The target is a nuclear transport factor 2 family protein from Emcibacter.

Target sequence: MTIMTDKNLTETLVALEHRLLEAGATACAATFAELLHDDFVEIGKSGRRFVKSDFPEALSGPAPAVSLSDPELRPVTDTLALLLYTTTVTGRDGHIASQARRSSLWQLTDGRWQMIFHQGTPAGIT

Starting nanobody, numbered sequentially along the chain: QVQLVESGGGLVQVGGSLRLSCVVSGSTIRGASLGWYRQAPGKRREMVADIGGDGSANYAGSVKGRFTISRDNAKKTSYLQMNNVKPEDTGVYYCRLEIFTEYWGQGTQVTVSS

The two are predicted to dock like this:
Amino acid sequence: MTIMTDKNLTETLVALEHRLLEAGATACAATFAELLHDDFVEIGKSGRRFVKSDFPEALSGPAPAVSLSDPELRPVTDTLALLLYTTTVTGRDGHIASQARRSSLWQLTDGRWQMIFHQGTPAGIT
Amino acid sequence: QVQLVESGGGLVQVGGSLRLSCVVSGSTIRGASLGWYRQAPGKRREMVADIGGDGSANYAGSVKGRFTISRDNAKKTSYLQMNNVKPEDTGVYYCRLEIFTEYWGQGTQVTVSS
Repeated sequence: MTIMTDKNLTETLVALEHRLLEAGATACAATFAELLHDDFVEIGKSGRRFVKSDFPEALSGPAPAVSLSDPELRPVTDTLALLLYTTTVTGRDGHIASQARRSSLWQLTDGRWQMIFHQGTPAGIT
Repeated sequence: QVQLVESGGGLVQVGGSLRLSCVVSGSTIRGASLGWYRQAPGKRREMVADIGGDGSANYAGSVKGRFTISRDNAKKTSYLQMNNVKPEDTGVYYCRLEIFTEYWGQGTQVTVSS
């Protein structure tokens, strides 16, 4: 049995975050169905609340540039991890449209990590 | 791919009216929040209005009573009705879609002249 280190778990969860960032912009509903826990809740930068059923069923094509930076893992239990990071959304022509500090809570269930909570907070540029 | 395209911008006289539209392609909008933001030269991009999937709307204090946001989920469109416009309403208006993260349009210029 391989022991998962904090570095390895960080890399794993960051890869899952990238899949969701691409799914939220361009990917099919199967990615959201796979990676979001049924009890998933998001509090957006606007303060608005979203649940799993609010997510679109179908998407296609690549997203506009969204970057993830400065990931920091905070293990809570063997099956629960908090991931902190920053997103930068770049609009057309290279202008920064938005920055946010993000927190995601990931739960390990039946050998699979699923996001159960996500929150964004403005980081100075709307 | 999710894309937002704003239209309806242009020149409008003080006290006049203008209607902006934002068409979303590449996704249903039913569960997402739709918003309008604006940016004047040398200033930060600021929220003007947003409308949730449940139809609830929020407005910046500077536009409350003058602007109305609405959405048509069947047409995947958000509207901003701008009435009694003022010089300080001049700027580039951007459409925003919020779910998980956020998506932005390229903007449409609104210029208020006397």

Nothing here was measured; all structures and effects on binding are computed predictions.

What is the predicted effect of G52Q with A57Y on binding? Strongly negative. Both CDR2 positions start out just grazing the target's Arg48. Gln52 now packs against it and hydrogen-bonds to it and to the backbone of neighboring Arg49, while Tyr57 adds nothing. These contacts do not explain the loss, and the starting design stays.

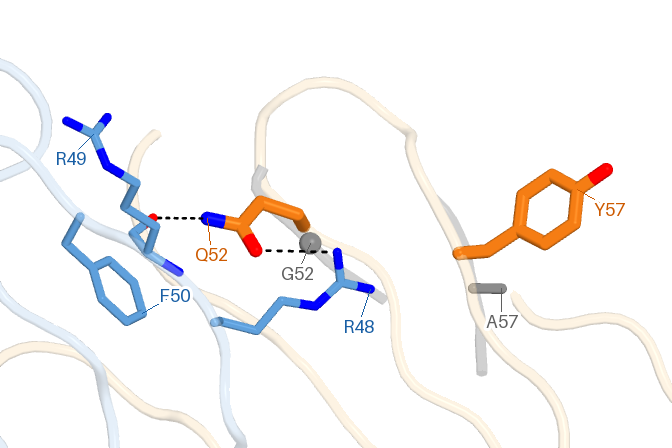
G52Q and A57Y by the target's Arg48, Arg49 and Phe50, with old side chains gray, new ones orange and target residues blue. Each close-up shows one of several predicted models, with close polar atoms joined by dashes; only those that persist from model to model count as bonds in the text.

Do A57L, N58P, E98N and E102D reduce predicted affinity? Yes, sharply, and the variant cannot be placed reliably on the target. In CDR3, Glu98 had hydrogen-bonded to the target's Lys45–Ser46 loop, and Glu102 had formed salt bridges with its Lys45 and Arg102. Shorter side chains may not reach these partners, though the CDR2 edits could also contribute.

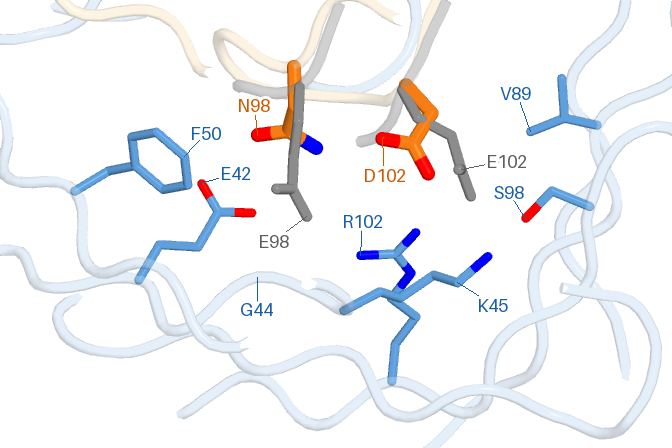
E98N and E102D laid onto the earlier pose, near the target's Lys45, Ser98 and Arg102.

True or false: relative to the starting design, G26A with F100H is predicted to favor binding. True. In CDR3, Phe100 lay against the target's Leu20, Leu21, Phe55, Met115 and His118, bonding to its Glu42 through the backbone. His100 keeps most of that packing and hydrogen-bonds to Glu42 with its side chain, so a polar ring plausibly suits this greasy pocket with an acid in it. Ala26 in CDR1 makes little contact, but neither edit is tested alone. Both carry forward.

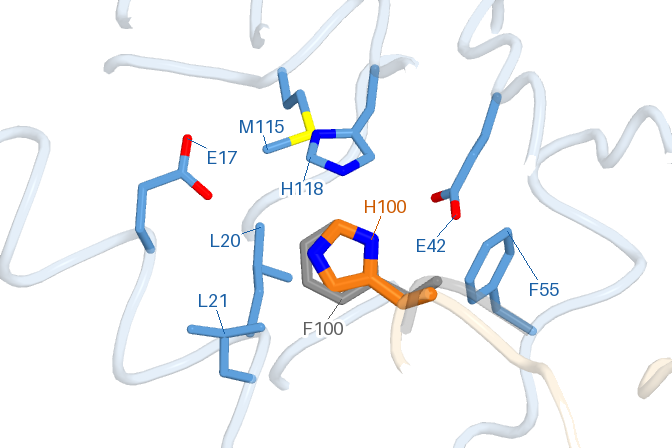
F100H among the target's Leu20, Leu21, Glu42, Phe55, Met115 and His118.

Is the binder improved by G31A, N58H, E98D and Y103K? It appears not; predicted binding worsens greatly, with no dependable pose. The binder's Gly31, Asn58 and Tyr103 had only brushed the target, whereas its Glu98 gripped the target's Lys45–Ser46 loop. That makes the shorter Asp98 a natural suspect, though not a proven one.

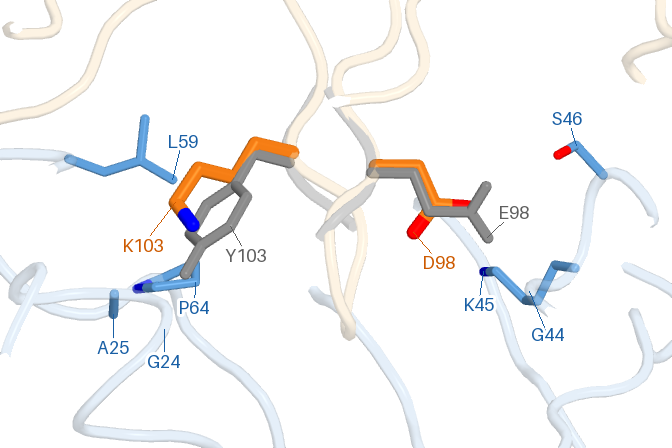
Y103K and E98D near the target's Lys45, Ser46 and Leu59.

Do S27F, D50E, D54N and A57P leave predicted affinity intact? No, it drops steeply. In CDR1, Ser27 had hydrogen-bonded to the backbone of the target's Ala58, which a phenylalanine side chain cannot do. In CDR2, Glu50 keeps the salt bridge to the target's Arg48, but the binder's Ser56 loses a hydrogen bond to that arginine, perhaps because the edits reshape the loop.

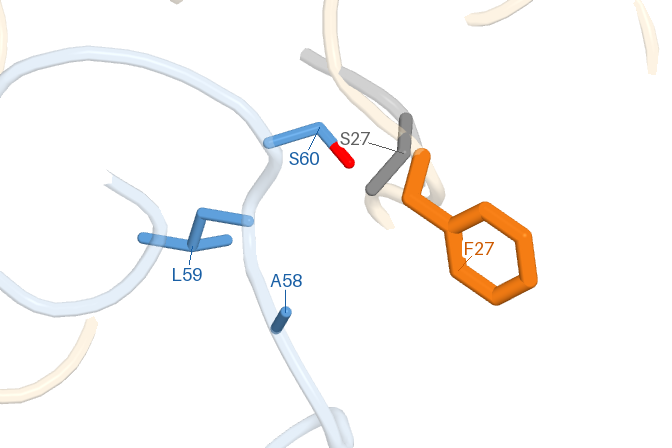
S27F beside the target's Ala58, Leu59 and Ser60.

What effect are A26G, G31K, S33D and H100F predicted to have? Negative. In CDR1, Lys31 and Asp33 gain salt bridges to the target's Asp54 and Arg48, respectively. However, Phe100 lacks the histidine's bond to the target's Glu42, and the binder's Glu98 loses its bonds to the target's Ser46. The new charge pairs seem not to make up for these losses.

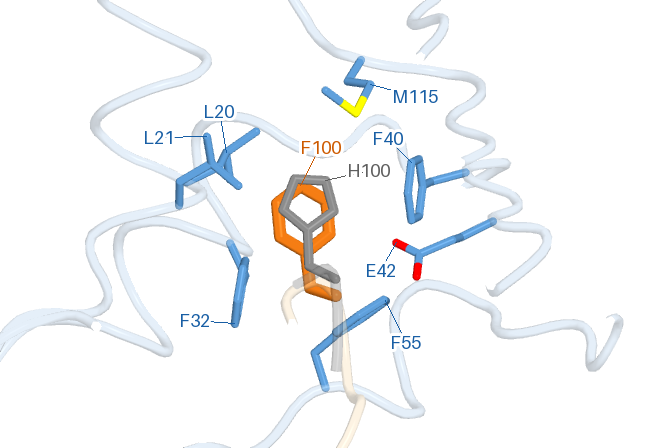
H100F among the target's Leu20, Phe32, Glu42, Phe55 and Met115.

Do A26P, S56R, R96Q and T101D reduce predicted affinity? No, they raise it. At the base of CDR3, Arg96 sat close to the target's Lys45, and neutral Gln96 removes that like-charge pairing. Asp101 packs against the target's Leu21, which threonine only grazed. Arg56 retains a backbone bond to the target's Arg48, and Pro26 makes no lasting contact. Relief of repulsion is a plausible reason, but no edit is isolated. All four carry forward into the best design so far.

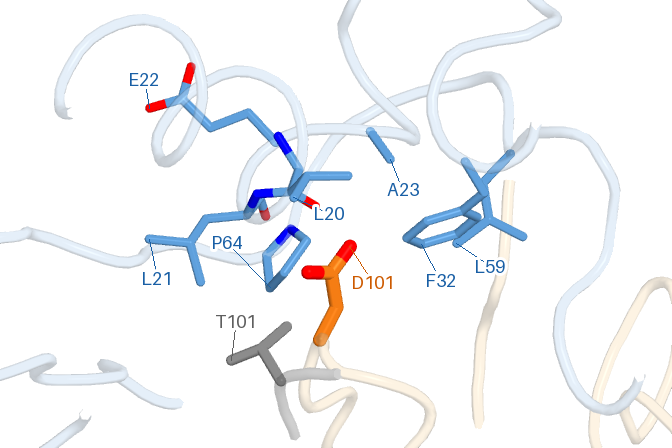
T101D near the target's Leu20, Leu21 and Pro64.

True or false: D50S, E98D, D101E and Y103H are expected to favor binding over the best design so far. False; they strongly disfavor it, and no trustworthy complex emerges. Ser50 lacks the charge that paired CDR2 with the target's Arg48, and Asp98 again shortens the reach toward its Ser46. The other edits alter side chains that rested on the target's Leu21 and Leu59, so the cause cannot be singled out.

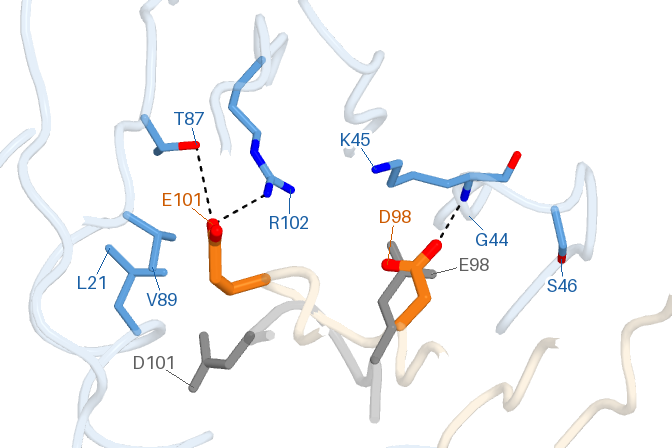
D101E and E98D near the target's Leu21, Lys45 and Ser46.

Is this binder improved by S33D, N58T, H100F and D101L? It appears not; modelled binding is far weaker. Leu101 extends the packing from the target's Leu21 to its Pro64, Val66 and Val89, and Asp33 pairs with its Arg48. Yet the binder's side-chain bonds from position 100 to the target's Glu42 and from Glu98 to its Ser46 disappear, and these may matter more than added hydrophobic contact.

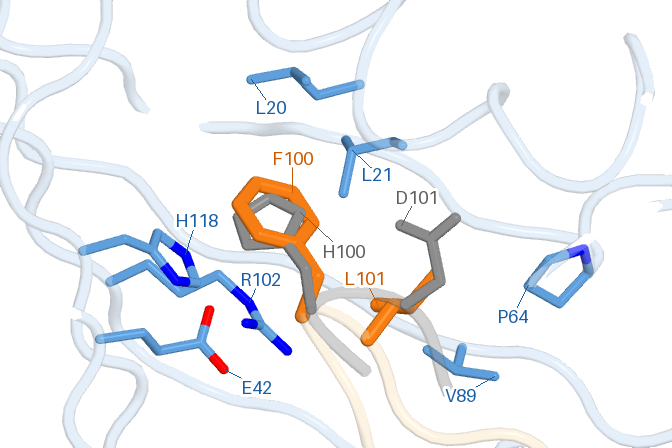
H100F and D101L by the target's Leu21, Glu42, Pro64 and Val89.

Do G31S, D54F, I99M and Y103Q leave the expected affinity intact? No, it falls heavily, and the binding pose becomes uncertain. In the best design so far, the binder's Asp54 forms a salt bridge with the target's Arg48, which phenylalanine cannot keep. The binder's Ile99 and Tyr103 pack on the target's Phe50, Phe55 and Leu59, a nonpolar surface that flexible methionine and polar glutamine may fit less well.

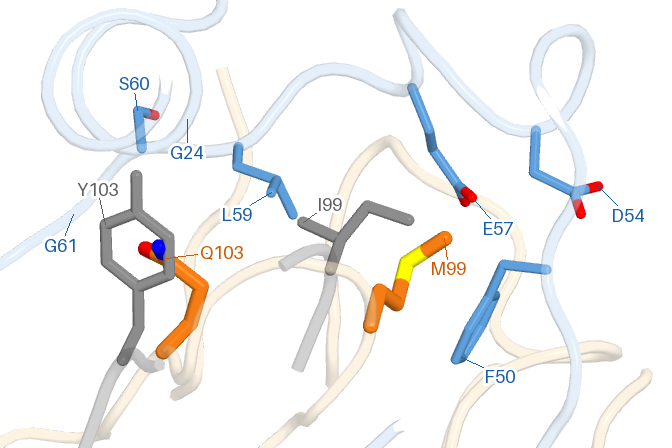
I99M and Y103Q near the target's Phe50, Asp54 and Leu59.

What is the computed effect of G31D, S33H, R56Y and E98Y? Very negative, with no reliable placement. Rings replace both the binder's small Ser33, which sat against the target's Phe50, and its loop-binding Glu98, so crowding is possible. Asp31 would also bring a negative charge toward the target's Asp54.

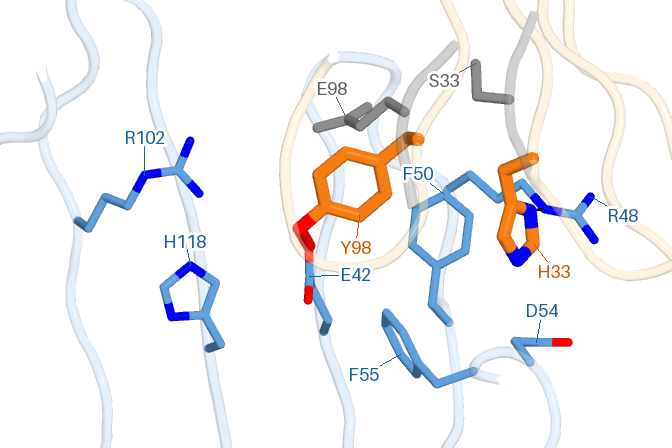
E98Y and S33H near the target's Glu42, Arg48, Phe50 and Asp54.

Do S33Y, R56S, H100F and D101L lower predicted affinity? Yes, by a wide margin. Tyr33 spreads over the target's Ser46, Arg48 and Phe50, Ser56 regains a hydrogen bond to Arg48, and Leu101 again adds packing. But Phe100 makes no bond to the target's Glu42, and the binder's Ile29 and Tyr94 let go of the target's Pro56 and Asp93. Every return to Phe100 has fared worse, though always alongside other edits.

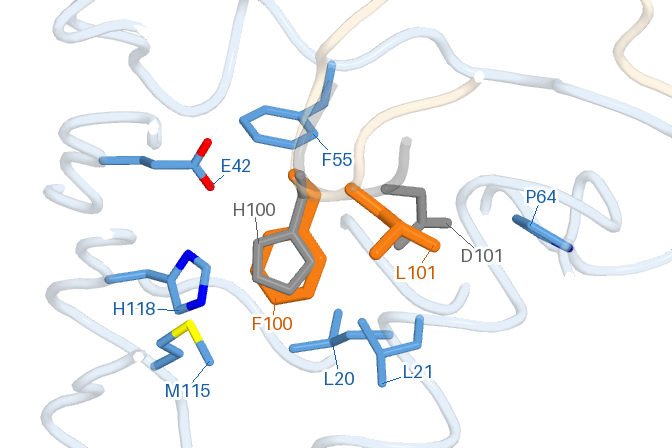
H100F and D101L among the target's Leu20, Leu21, Glu42 and Pro64.

True or false: I99F with D101P is predicted to favor binding relative to the best design so far. False; the pair strongly disfavors it. Phe99 keeps the target's Phe55 but trades its Phe50 and Asp54 for Phe32, Pro56 and Leu59, while Pro101 stays on its Leu21. The binder's Ile29 loses contact with that same Pro56, suggesting the larger ring displaces it. Proline may also constrain CDR3.

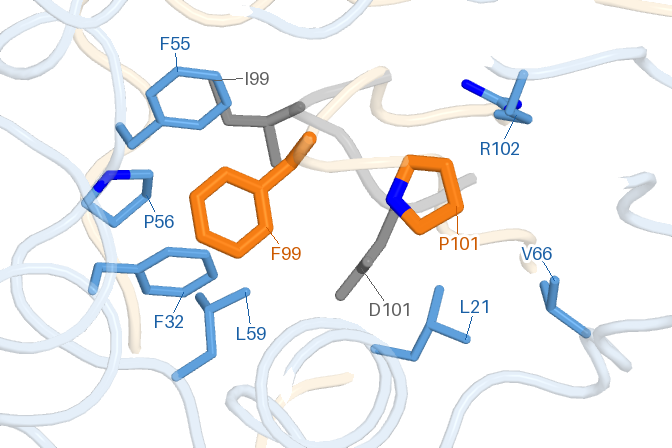
I99F and D101P by the target's Leu21, Phe32, Phe55, Pro56 and Leu59.

Is the binder improved by A57W and E102V? It appears not; predicted binding is much worse, and the binder shifts on the target. Val102 still touches the target's Lys45 but gives up the salt bridges to Lys45 and Arg102 and the hydrogen bond to the target's Ser98. Trp57 finds no stable partner, so losing the acid at this basic patch is the likelier cause.

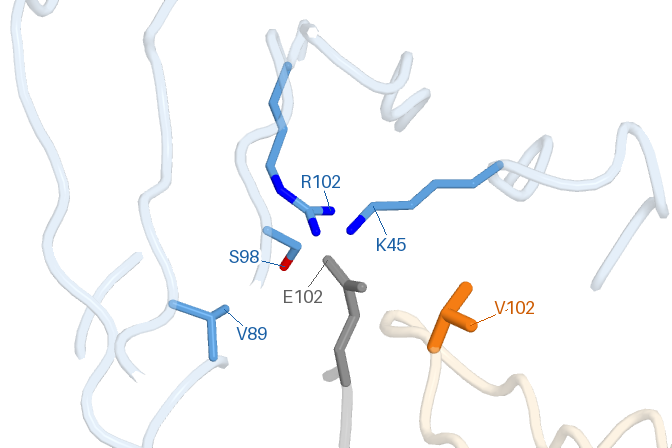
E102V facing the target's Lys45, Val89, Ser98 and Arg102.

Do I29K, G31R, I51Y and D54N leave modelled affinity intact? No, it drops greatly, and no convincing pose is found. Lys29 puts a charge where isoleucine packed on the target's Pro56, and Asn54 removes a charge that paired with its Arg48. Arg31 and Tyr51 add bulk at positions that had hardly met the target. Any of these could contribute.

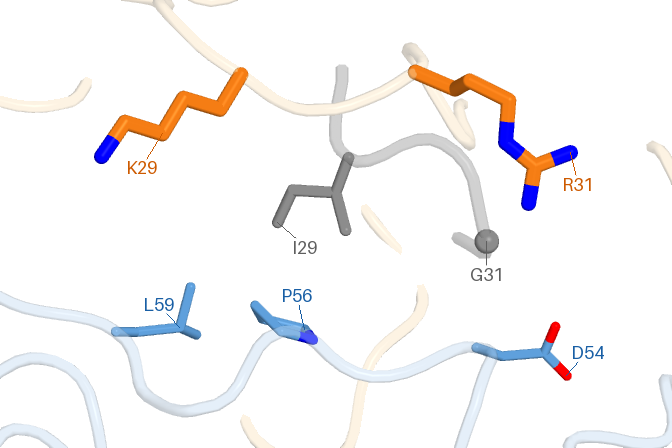
I29K and G31R laid onto the earlier pose, near the target's Asp54, Pro56 and Leu59.

What is the predicted effect of I51Y with H100R? Strongly negative, again without a dependable pose. Arginine could in principle pair with the target's Glu42, but may be too long and charged for the largely nonpolar pocket that held His100. Tyr51 could instead be disturbing CDR2, since the previous variant also carried it and lost its pose.

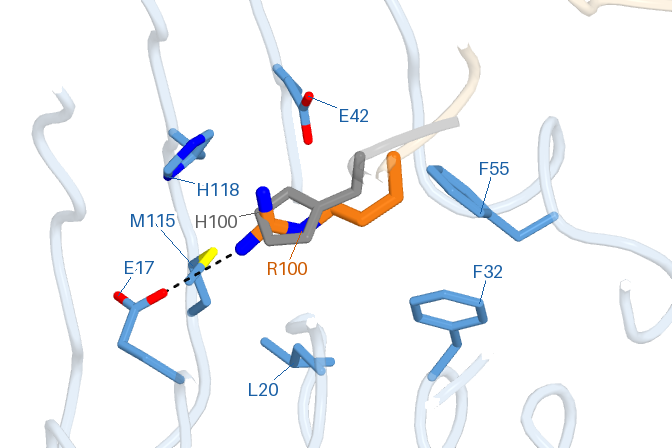
H100R among the target's Leu20, Glu42, Phe55, Met115 and His118.

Do G31L, I51V, D54F and E102A reduce the expected affinity? Yes, severely, leaving the complex ill-defined. The binder loses Asp54, a partner of the target's Arg48, and Glu102, the partner of its Lys45 and Arg102. Nonpolar replacements cannot form those salt bridges, which probably accounts for some of the loss.

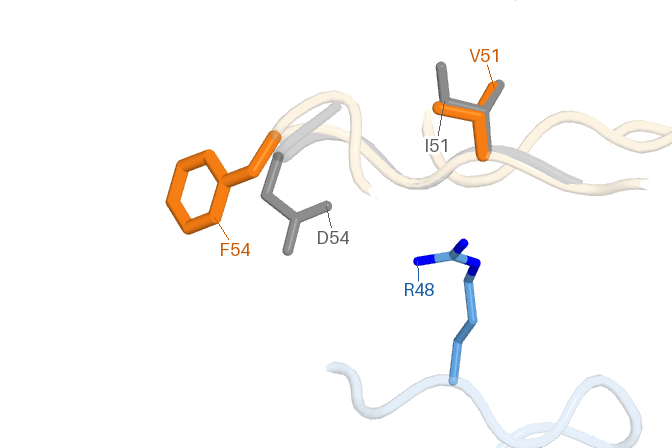
D54F and I51V laid onto the earlier pose, beside the target's Arg48.

True or false: S33G with G52A is predicted to favor binding over the best design so far. False; binding is strongly disfavored. Gly33 largely gives up serine's packing on the target's Phe50, and Ala52 makes no steady contact. The binder shifts, and its Asp50 loses the salt bridge to the target's Arg48. Even small edits here seem able to unsettle the fit.

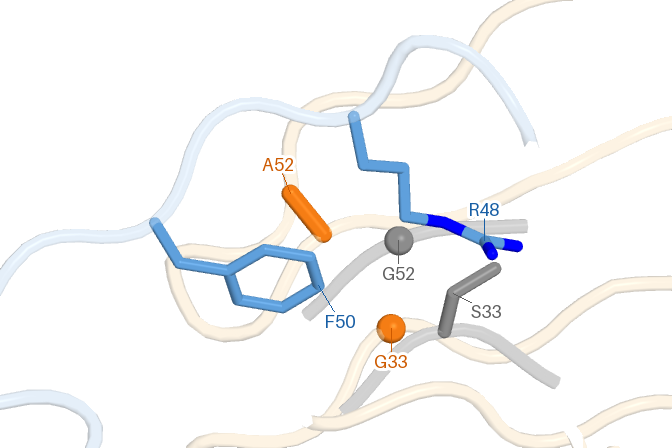
S33G and G52A near the target's Arg48 and Phe50.

The best design overall differs from the start by G26P, S56R, R96Q, F100H and T101D, and is predicted to bind better, with a confidently modelled interface.

Final sequence: QVQLVESGGGLVQVGGSLRLSCVVSPSTIRGASLGWYRQAPGKRREMVADIGGDGRANYAGSVKGRFTISRDNAKKTSYLQMNNVKPEDTGVYYCQLEIHDEYWGQGTQVTVSS

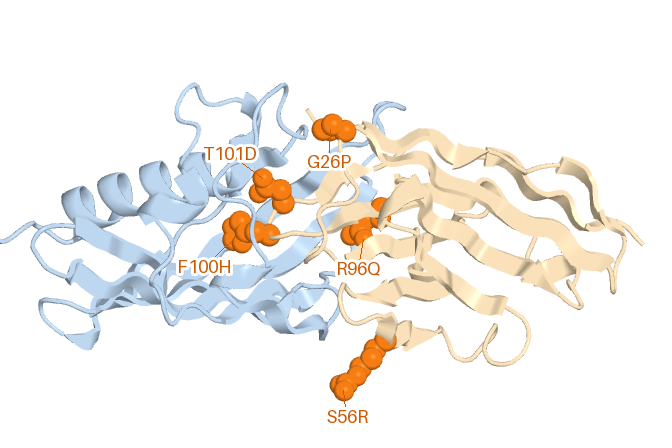
The final complex, with the target pale blue, the binder pale orange and side chains that differ from the start as orange spheres.

What does this target want from a binder? The predictions favor an interface centered on CDR3. Histidine at 100 fills the target's pocket of Leu20, Phe55, Met115 and His118 while bonding to its Glu42. Full-length glutamates at 98 and 102 engage the target's Lys45–Ser46 loop and Arg102, with a neutral residue at 96 nearby. Isoleucine at 99 covers the target's Phe50 and Phe55, and aspartate at 101 rests on its Leu21. Outside CDR3, the favored design pairs aspartates at 50 and 54 with the target's Arg48, sets Ile29 on its Pro56, and keeps Ser33 and the glycines at 31 and 52.

The predictions argue against shortening the glutamates, removing the acids that face basic residues, crowding the small positions, or trading hydrogen bonds for more hydrophobic surface. Because every variant combines edits, these preferences for individual positions remain inferences.